The target was a NIPSNAP domain-containing protein from an unclassified Treponema, possibly a single domain of it.

Target sequence: MVYLIRNVRVTGDWEKMESAAGDFVKHWAKQPQARSVEAWGNIAGPQDAYRFVAKFDSLADEEKFSLGLMEDKGYWEVMTRFIEVFSLEDDELVRTMD

Starting nanobody (VHH), numbered sequentially like the target: QVQLQESGGGTVQPGGSLKLSCSAAPERPLLYPEVGWFRQAPGQEREFVAGIIWKIDVTYYADSVKGRFTISRDNAMNAVYLQMNSVKAEDTAVYYCAASRHGTKTTKERLYSYWGQGTQVTVSS

Structure prediction before any mutation:
């Protein structure tokens, strides 16, 4: 399995955080190649850190996912709001090691 | 390995202007929503200069170049430009363009996936 993990910090308006995160997840989840899409918050640890996690069968599926987002007009409208709330810490592309 | 191509580097007098260009093989800039310019002076770490998220028309700049440099995109030419005005001696560096898939206004060079080989800009009398 392959995972795309977007690590972010809330650096903007906290009142808009849940809406921005929800809309972001919705557009990632619309892409047919993602097996699942989730947003993770910390129970313990930095309370301003969040992760957006997409699961794929393969790296090729992740590539198609990313290309599909480029053509999603609604996604780029969400990204305008996303960058006002979140700052990117890191993007990670990882695999299971079984 | 995919490479970006910078052009337009050269020697320019202090207070002068220079325009750098960044392009790739067909559709590479279209695949990546964000293009940034970085620079490296001798003995220095590579630093962010300017970036553009062309999908949403957002530009952003390092404080050291704000008001003097302008980043722009030409949709017809599929190219990104850095207009350097009022150049100073401290602008002397190798300039690199780079592409990022994130579209998040990142200034962190490790988050840029594709890089050019660089073009020299020398500001001298």
């Amino acid at each position: 399995m392959v995972y795309l993990i977007r690590n972010v910090r809330v650096t903007g308006d906290w009142e808009k955080m849940e809406s921005a995160a929800g809309d972001f997840v919705k557009h990632w989840a619309k892409q047919p190649q993602a097996r699942s899409v989730e947003a993770w918050g910390n129970i313990a640890g930095p309370q301003d850190a969040y992760r957006f996690v997409a699961k794929f069968d393969s790296l090729a599926d992740e590539e198609k996912f990313s290309l599909g987002l480029m053509e999603d007009k609604g996604y780029w409208e969400v990204m305008t709001r996303f960058i006002e709330v979140f700052s990117l810490e890191d993007d990670e592309l990882v695999r299971t090691m079984d | 390995q995919v490479q970006l191509q910078e052009s337009g580097g050269g020697t320019v007098q202090p207070g002068g202007s220079l325009k750098l260009s960044c392009s790739a093989a067909p559709e590479r800039p279209l695949l990546y929503p964000e293009v940034g310019w970085f620079r490296q002076a001798p003995g220095q770490e590579r630093e962010f200069v300017a970036g553009i998220i062309w999908k949403i028309d957002v530009t952003y700049y390092a404080d050291s170049v704000k008001g003097r440099f302008t980043i722009s995109r030409d949709n017809a030419m599929n190219a990104v430009y850095l207009q350097m005005n009022s150049v100073k001696a401290e602008d002397t560096a190798v300039y690199y363009c780079a592409a990022s898939r994130h579209g998040t206004k990142t200034t962190k060079e490790r988050l840029y996936s594709y890089w050019g080989q660089g073009t020299q800009v020398t500001v001298s009398s």

All structures and effects on binding described here were computed by structure prediction and are plausible estimates, not measurements.

The first mutant, I56T in the binder's CDR2, was predicted to be strongly deleterious relative to the starting design, which remained the template. I56 had rested against W76 on a target helix, whereas the threonine mutant could not be placed reliably. A smaller, polar side chain was probably a poor partner for the indole ring.

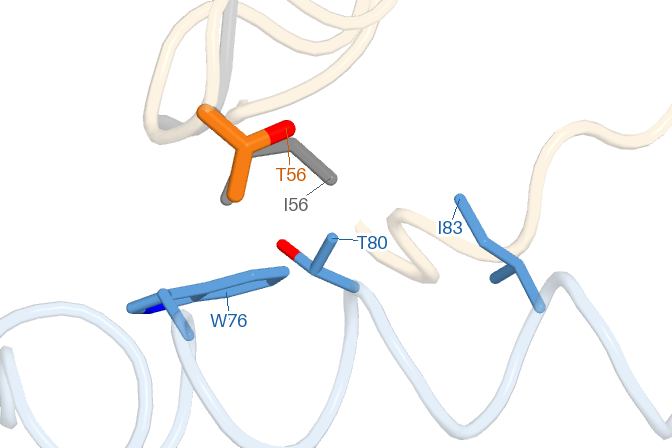
I56T near target W76, T80 and I83, with the old side chain in gray, the new one in orange and target residues in blue. These views use one predicted model apiece and draw its polar contacts as dashes; the discussion ignores those that don't recur across predictions.

Combining P33Y in CDR1 with G103D in CDR3 made the modelled interaction much weaker. P33 had lain against target M70 and W76, and G103 had grazed W76, M79 and I83. No reliable complex emerged with the new residues. Either an aromatic ring or a charge might have disturbed this hydrophobic patch, and the pair did not separate them.

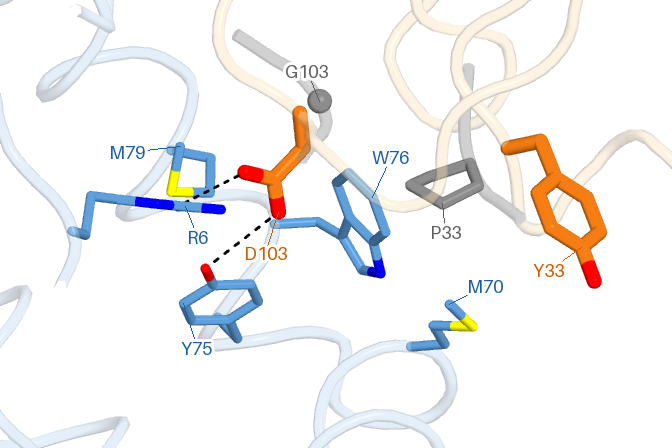
P33Y and G103D with target R6, M70, Y75, W76 and M79.

I56W was predicted to be highly deleterious. The isoleucine's contact with target W76 gave way to an uncertain binding arrangement. Together with I56T, this suggested that the site needed a hydrophobic side chain of limited size.

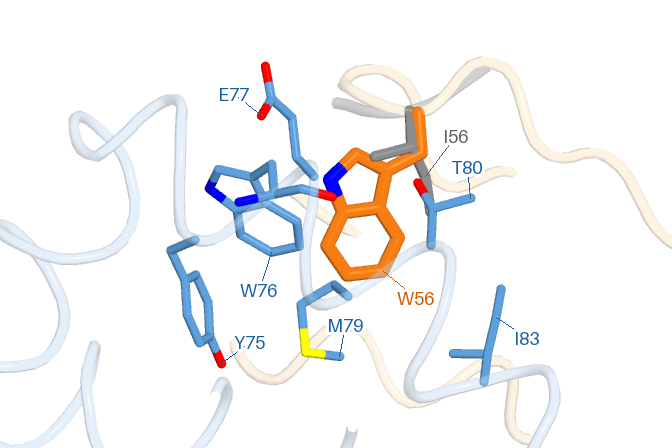
I56W laid onto the template's pose, with target Y75, W76, E77, M79, T80 and I83.

With L31D in CDR1 and R101K in CDR3, the modelled interaction got stronger, and this mutant became the template. L31 had touched target L67, while D31 had no stable partner. R101 had formed a salt bridge with target E62 and a hydrogen bond to S66, while K101 only brushed M70. Elsewhere, binder K55 gained a salt bridge to target E71, and binder P33 lost contact with M70. These changes, mostly losses, did not readily explain the gain, and neither edit could be credited alone.

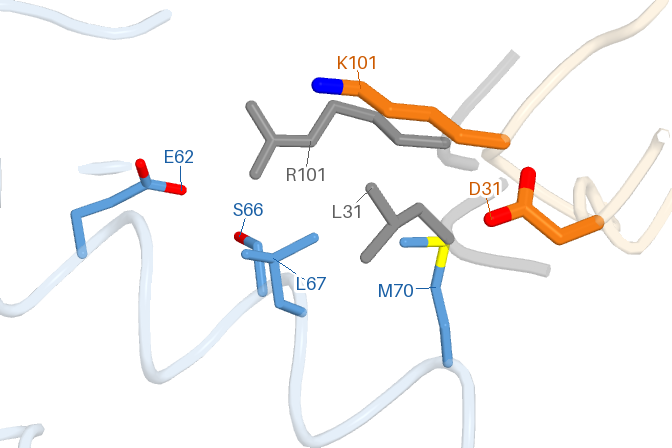
L31D and R101K with target E62, S66, L67 and M70.

The double mutant I56L/G103L was predicted to be strongly deleterious. L56 kept the contact with target W76 and added M79, and L103 lay against target Y75 and M79, where glycine had made only glancing contacts. Binder K101 settled against target M70, but binder P33 lost W76. The added bulk may have displaced the loops from the helix.

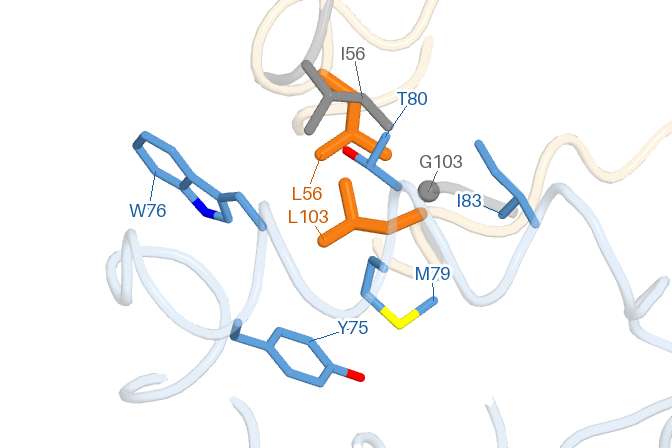
I56L and G103L with target Y75, W76, M79, T80 and I83.

G103V on its own greatly weakened the modelled interaction. Glycine had sat at the edge of target W76, M79 and I83, and with valine no dependable complex was obtained. As with aspartate and leucine here, there may have been no room for a side chain, or the loop may have needed glycine's backbone freedom.

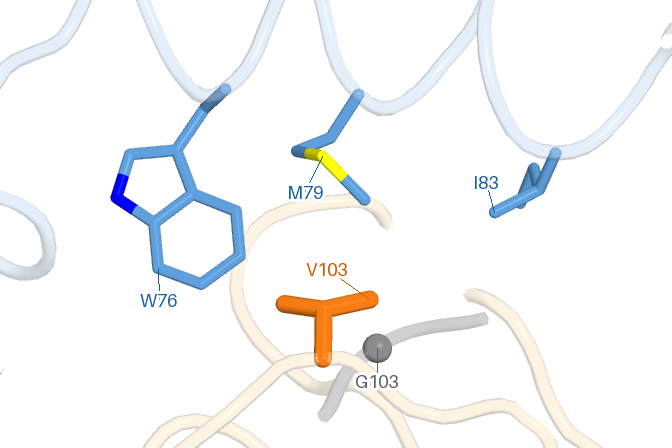
G103V with target W76, M79 and I83.

The edit P33A was predicted to be deleterious. Alanine touched both target M70 and W76, where the template's proline touched only W76, but the salt bridge from binder K55 to target E71 disappeared. Proline's rigid ring may have helped to shape CDR1.

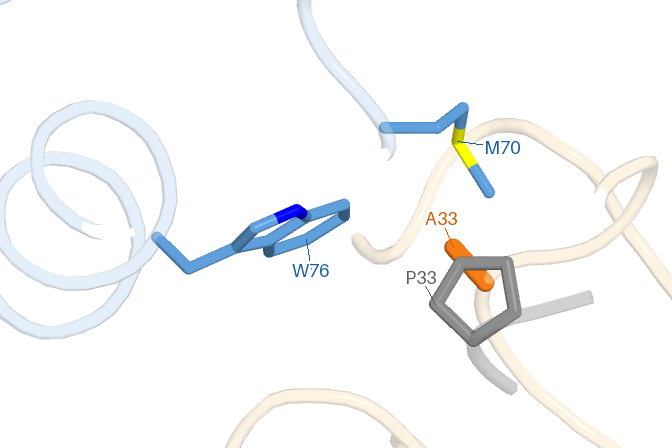
P33A with target M70 and W76.

Shortening a CDR3 side chain with L111V made the modelled interaction weaker. Leucine had leaned on L88 in a target strand, and valine contacted both L88 and D90. The contacts alone did not account for the decline, although a shorter, β-branched residue may have fitted less well.

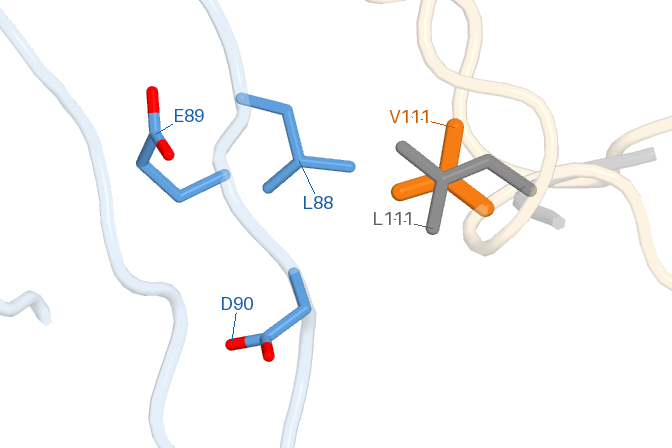
L111V with target L88, E89 and D90.

L111F was also predicted to be deleterious. Phenylalanine kept leucine's contact with target L88 and reached D90, but binder K108 lost its salt bridge to target E89. The larger ring possibly shifted this part of CDR3 along the acidic strand.

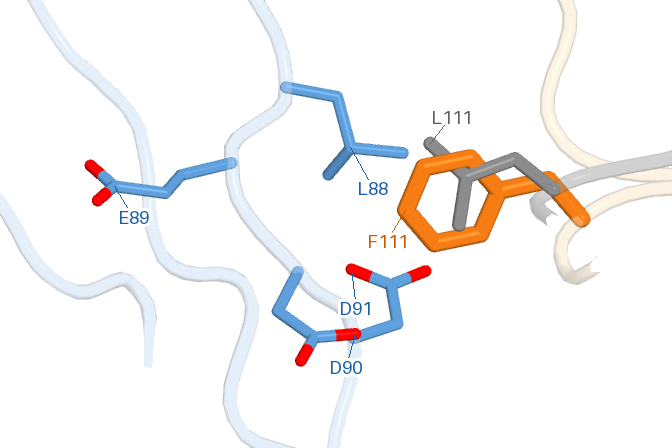
L111F with target L88, E89, D90 and D91.

For L111A, the modelled interaction became much weaker. Alanine hardly reached target L88, against which leucine had packed, so a methyl group appeared too small to cover this hydrophobic spot.

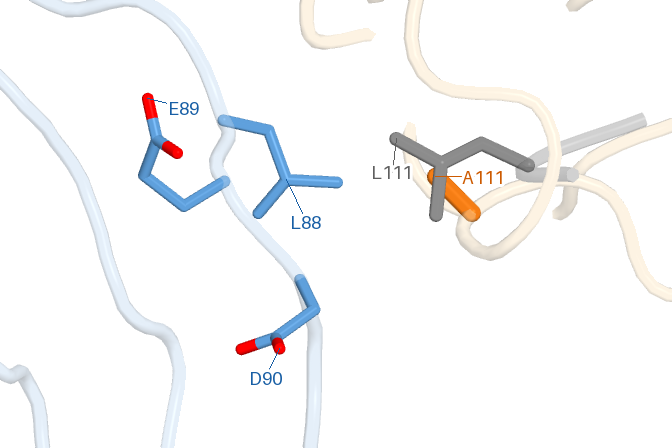
L111A with target L88, E89 and D90.

T104M in CDR3 was predicted to be beneficial and was carried into the template. Threonine had contacted only target L88. Methionine reached M79, F82 and I83 on the helical side and R6, F86, S87 and L88 on the strands, suggesting that its long, flexible side chain filled a largely hydrophobic pocket between them. Binder P33, W54 and K55 also gained contact with target M70, while the K55 salt bridge to target E71 and the contact of binder V58 with target I83 were lost.

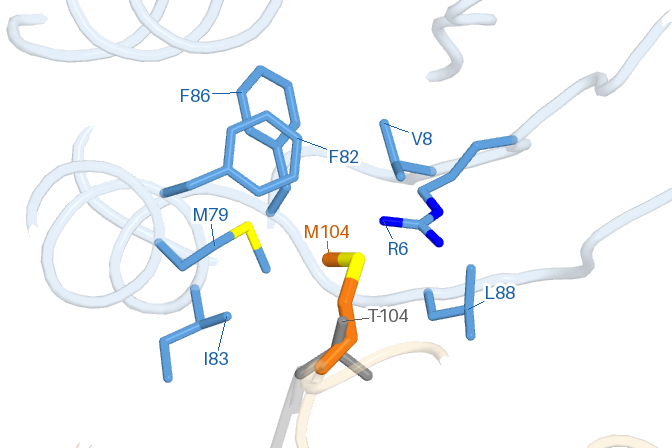
T104M with target R6, V8, M79, F82, I83, F86 and L88.

A much weaker modelled interaction followed from L111Y. In this template leucine touched target L88 and D90. Tyrosine left L88, lay against D90 and D91, and formed hydrogen bonds to D90 and the D91 backbone, while binder M104 lost target F86. The new polar contacts apparently did not compensate for the poorer hydrophobic fit.

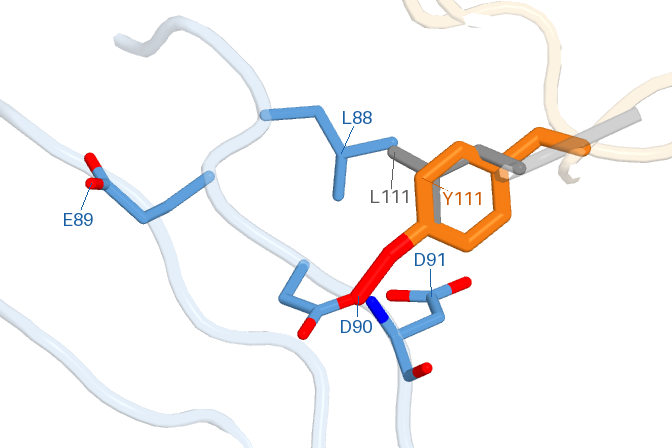
L111Y with target L88, E89, D90 and D91.

The single edit I56L was predicted to be neutral and was not retained. Leucine extended isoleucine's contact with target W76 to M79 and I83 without a clear gain. An aliphatic residue of the same size thus seemed acceptable, which pointed to G103L as the likelier liability in the earlier double mutant, although the template had since changed.

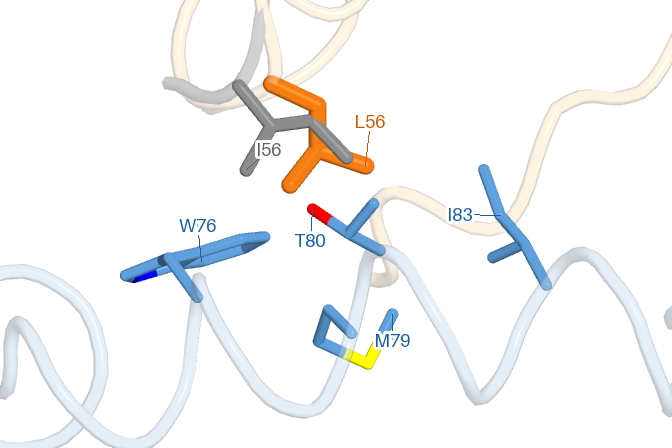
I56L with target W76, M79, T80 and I83.

H102L in CDR3 strengthened the modelled interaction and gave a new template. Histidine had touched target L88 and D91 and hydrogen-bonded to D91, whereas leucine simply rested against D91. Binder Y32, V58 and K101 gained contacts with target M70, I83 and S66, respectively. Binder W54 and K55 no longer packed against M70, and binder M104 lost target F86. The hydrogen bond seemed dispensable, and the benefit may have come from the loops resettling, since leucine's own contact did not explain it.

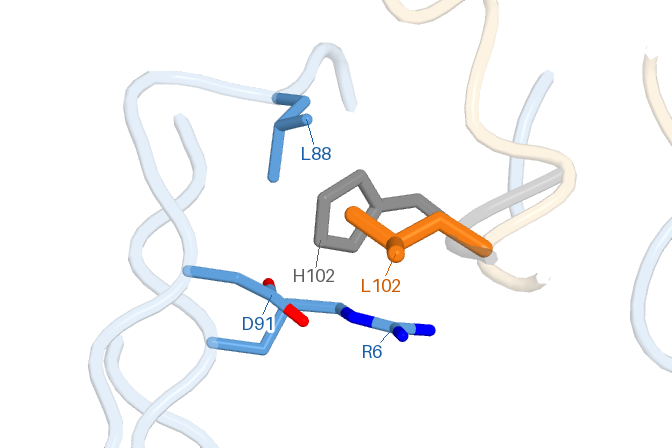
H102L with target R6, L88 and D91.

The modelled interaction was essentially unchanged by R110H in CDR3, and the template kept its arginine. R110 had formed a salt bridge with target D90 and a hydrogen bond to the D91 backbone. H110 made just a hydrogen bond to D90, so a polar partner there may have sufficed without a full charge.

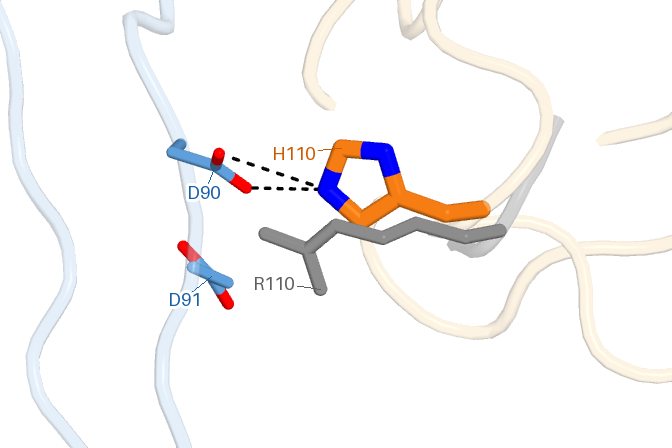
R110H with target D90 and D91.

P33F was predicted to be strongly deleterious. Proline had sat against target M70 and W76, but phenylalanine held no consistent contact. Binder K55 lost its hydrogen bond to the target M70 backbone, and binder K101 left target S66. On the strands, binder L102 gained target L88 and a backbone hydrogen bond to R6, and binder M104 reached target S87. The ring probably pushed the binder off the helical surface around M70.

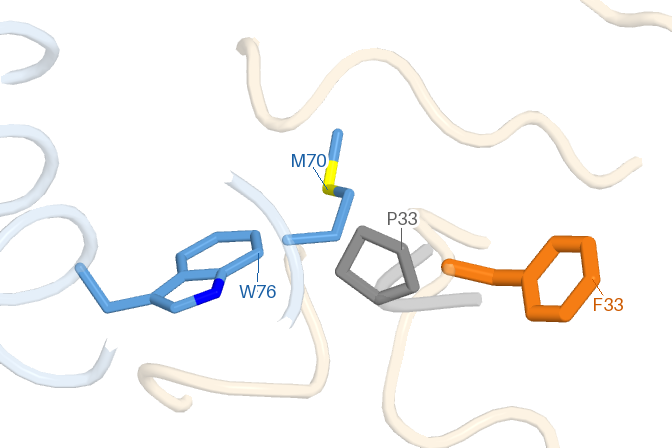
P33F with target M70 and W76.

P33Y, this time without a second edit, made the modelled interaction far weaker. Tyrosine likewise gave up proline's contacts with target M70 and W76, and the same K55 and K101 interactions were lost. Backbone hydrogen bonds from binder L102 to target R6 and from binder R110 to target E89, plus a contact between binder L111 and target L88, did not offset this. The resemblance to P33F implicated ring size more than the hydroxyl.

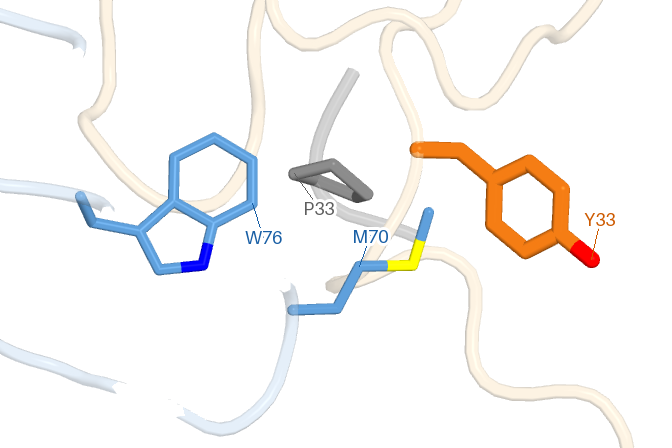
P33Y with target M70 and W76.

In CDR2, I53F was predicted to be highly deleterious. Isoleucine had only skimmed target W76 and I83, while phenylalanine pressed on both and on M79. Binder I56 gained target T80, binder L102 a backbone hydrogen bond to target R6, and binder L111 a contact with target L88, but binder M104 lost target I83. The ring may have crowded the methionine in its pocket.

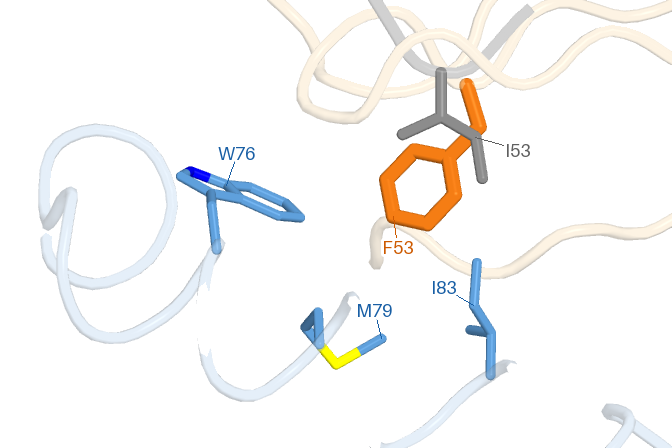
I53F with target W76, M79 and I83.

The best design carried L31D, R101K, H102L and T104M. It had a confidently modelled interface and was predicted to bind much more strongly than the starting nanobody.

Final sequence: QVQLQESGGGTVQPGGSLKLSCSAAPERPLDYPEVGWFRQAPGQEREFVAGIIWKIDVTYYADSVKGRFTISRDNAMNAVYLQMNSVKAEDTAVYYCAASKLGMKTTKERLYSYWGQGTQVTVSS

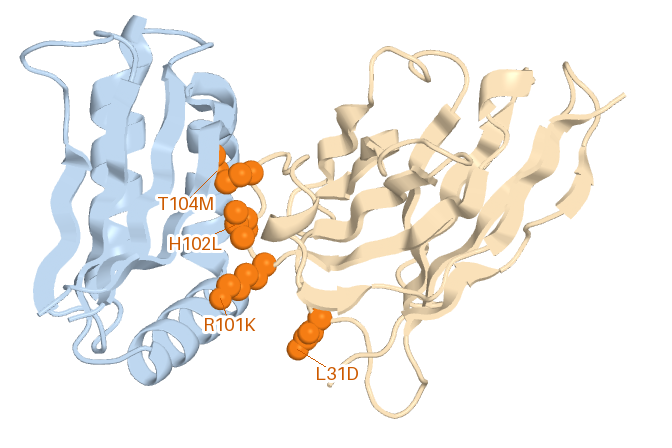
The whole final complex, with the target in pale blue, the binder in pale orange and side chains that differ from the start as orange spheres.

Overall, the predictions favored close hydrophobic fit over sheer number of contacts. Binder position 104 did better with long, flexible methionine, which reached target R6, M79, F82, I83 and L88. Against target M70 and W76, the models preferred compact, rigid proline at binder position 33 and isoleucine or leucine at 56, supported by binder Y32 on M70 and the hydrogen bond from binder K55 to the M70 backbone. Binder V58 covered target I83.

Along the target's L88–D91 strand, leucine was favored over histidine at binder position 102 and over every smaller or aromatic residue tried at 111. Position 110 accepted arginine or histidine opposite target D90. Binder K101 ended in a salt bridge with target E62, although it was only ever introduced together with D31. The predictions argued against replacing binder G103, against aromatic rings at binder positions 33, 53, 56 and 111, and against smaller side chains at 33, 56 and 111.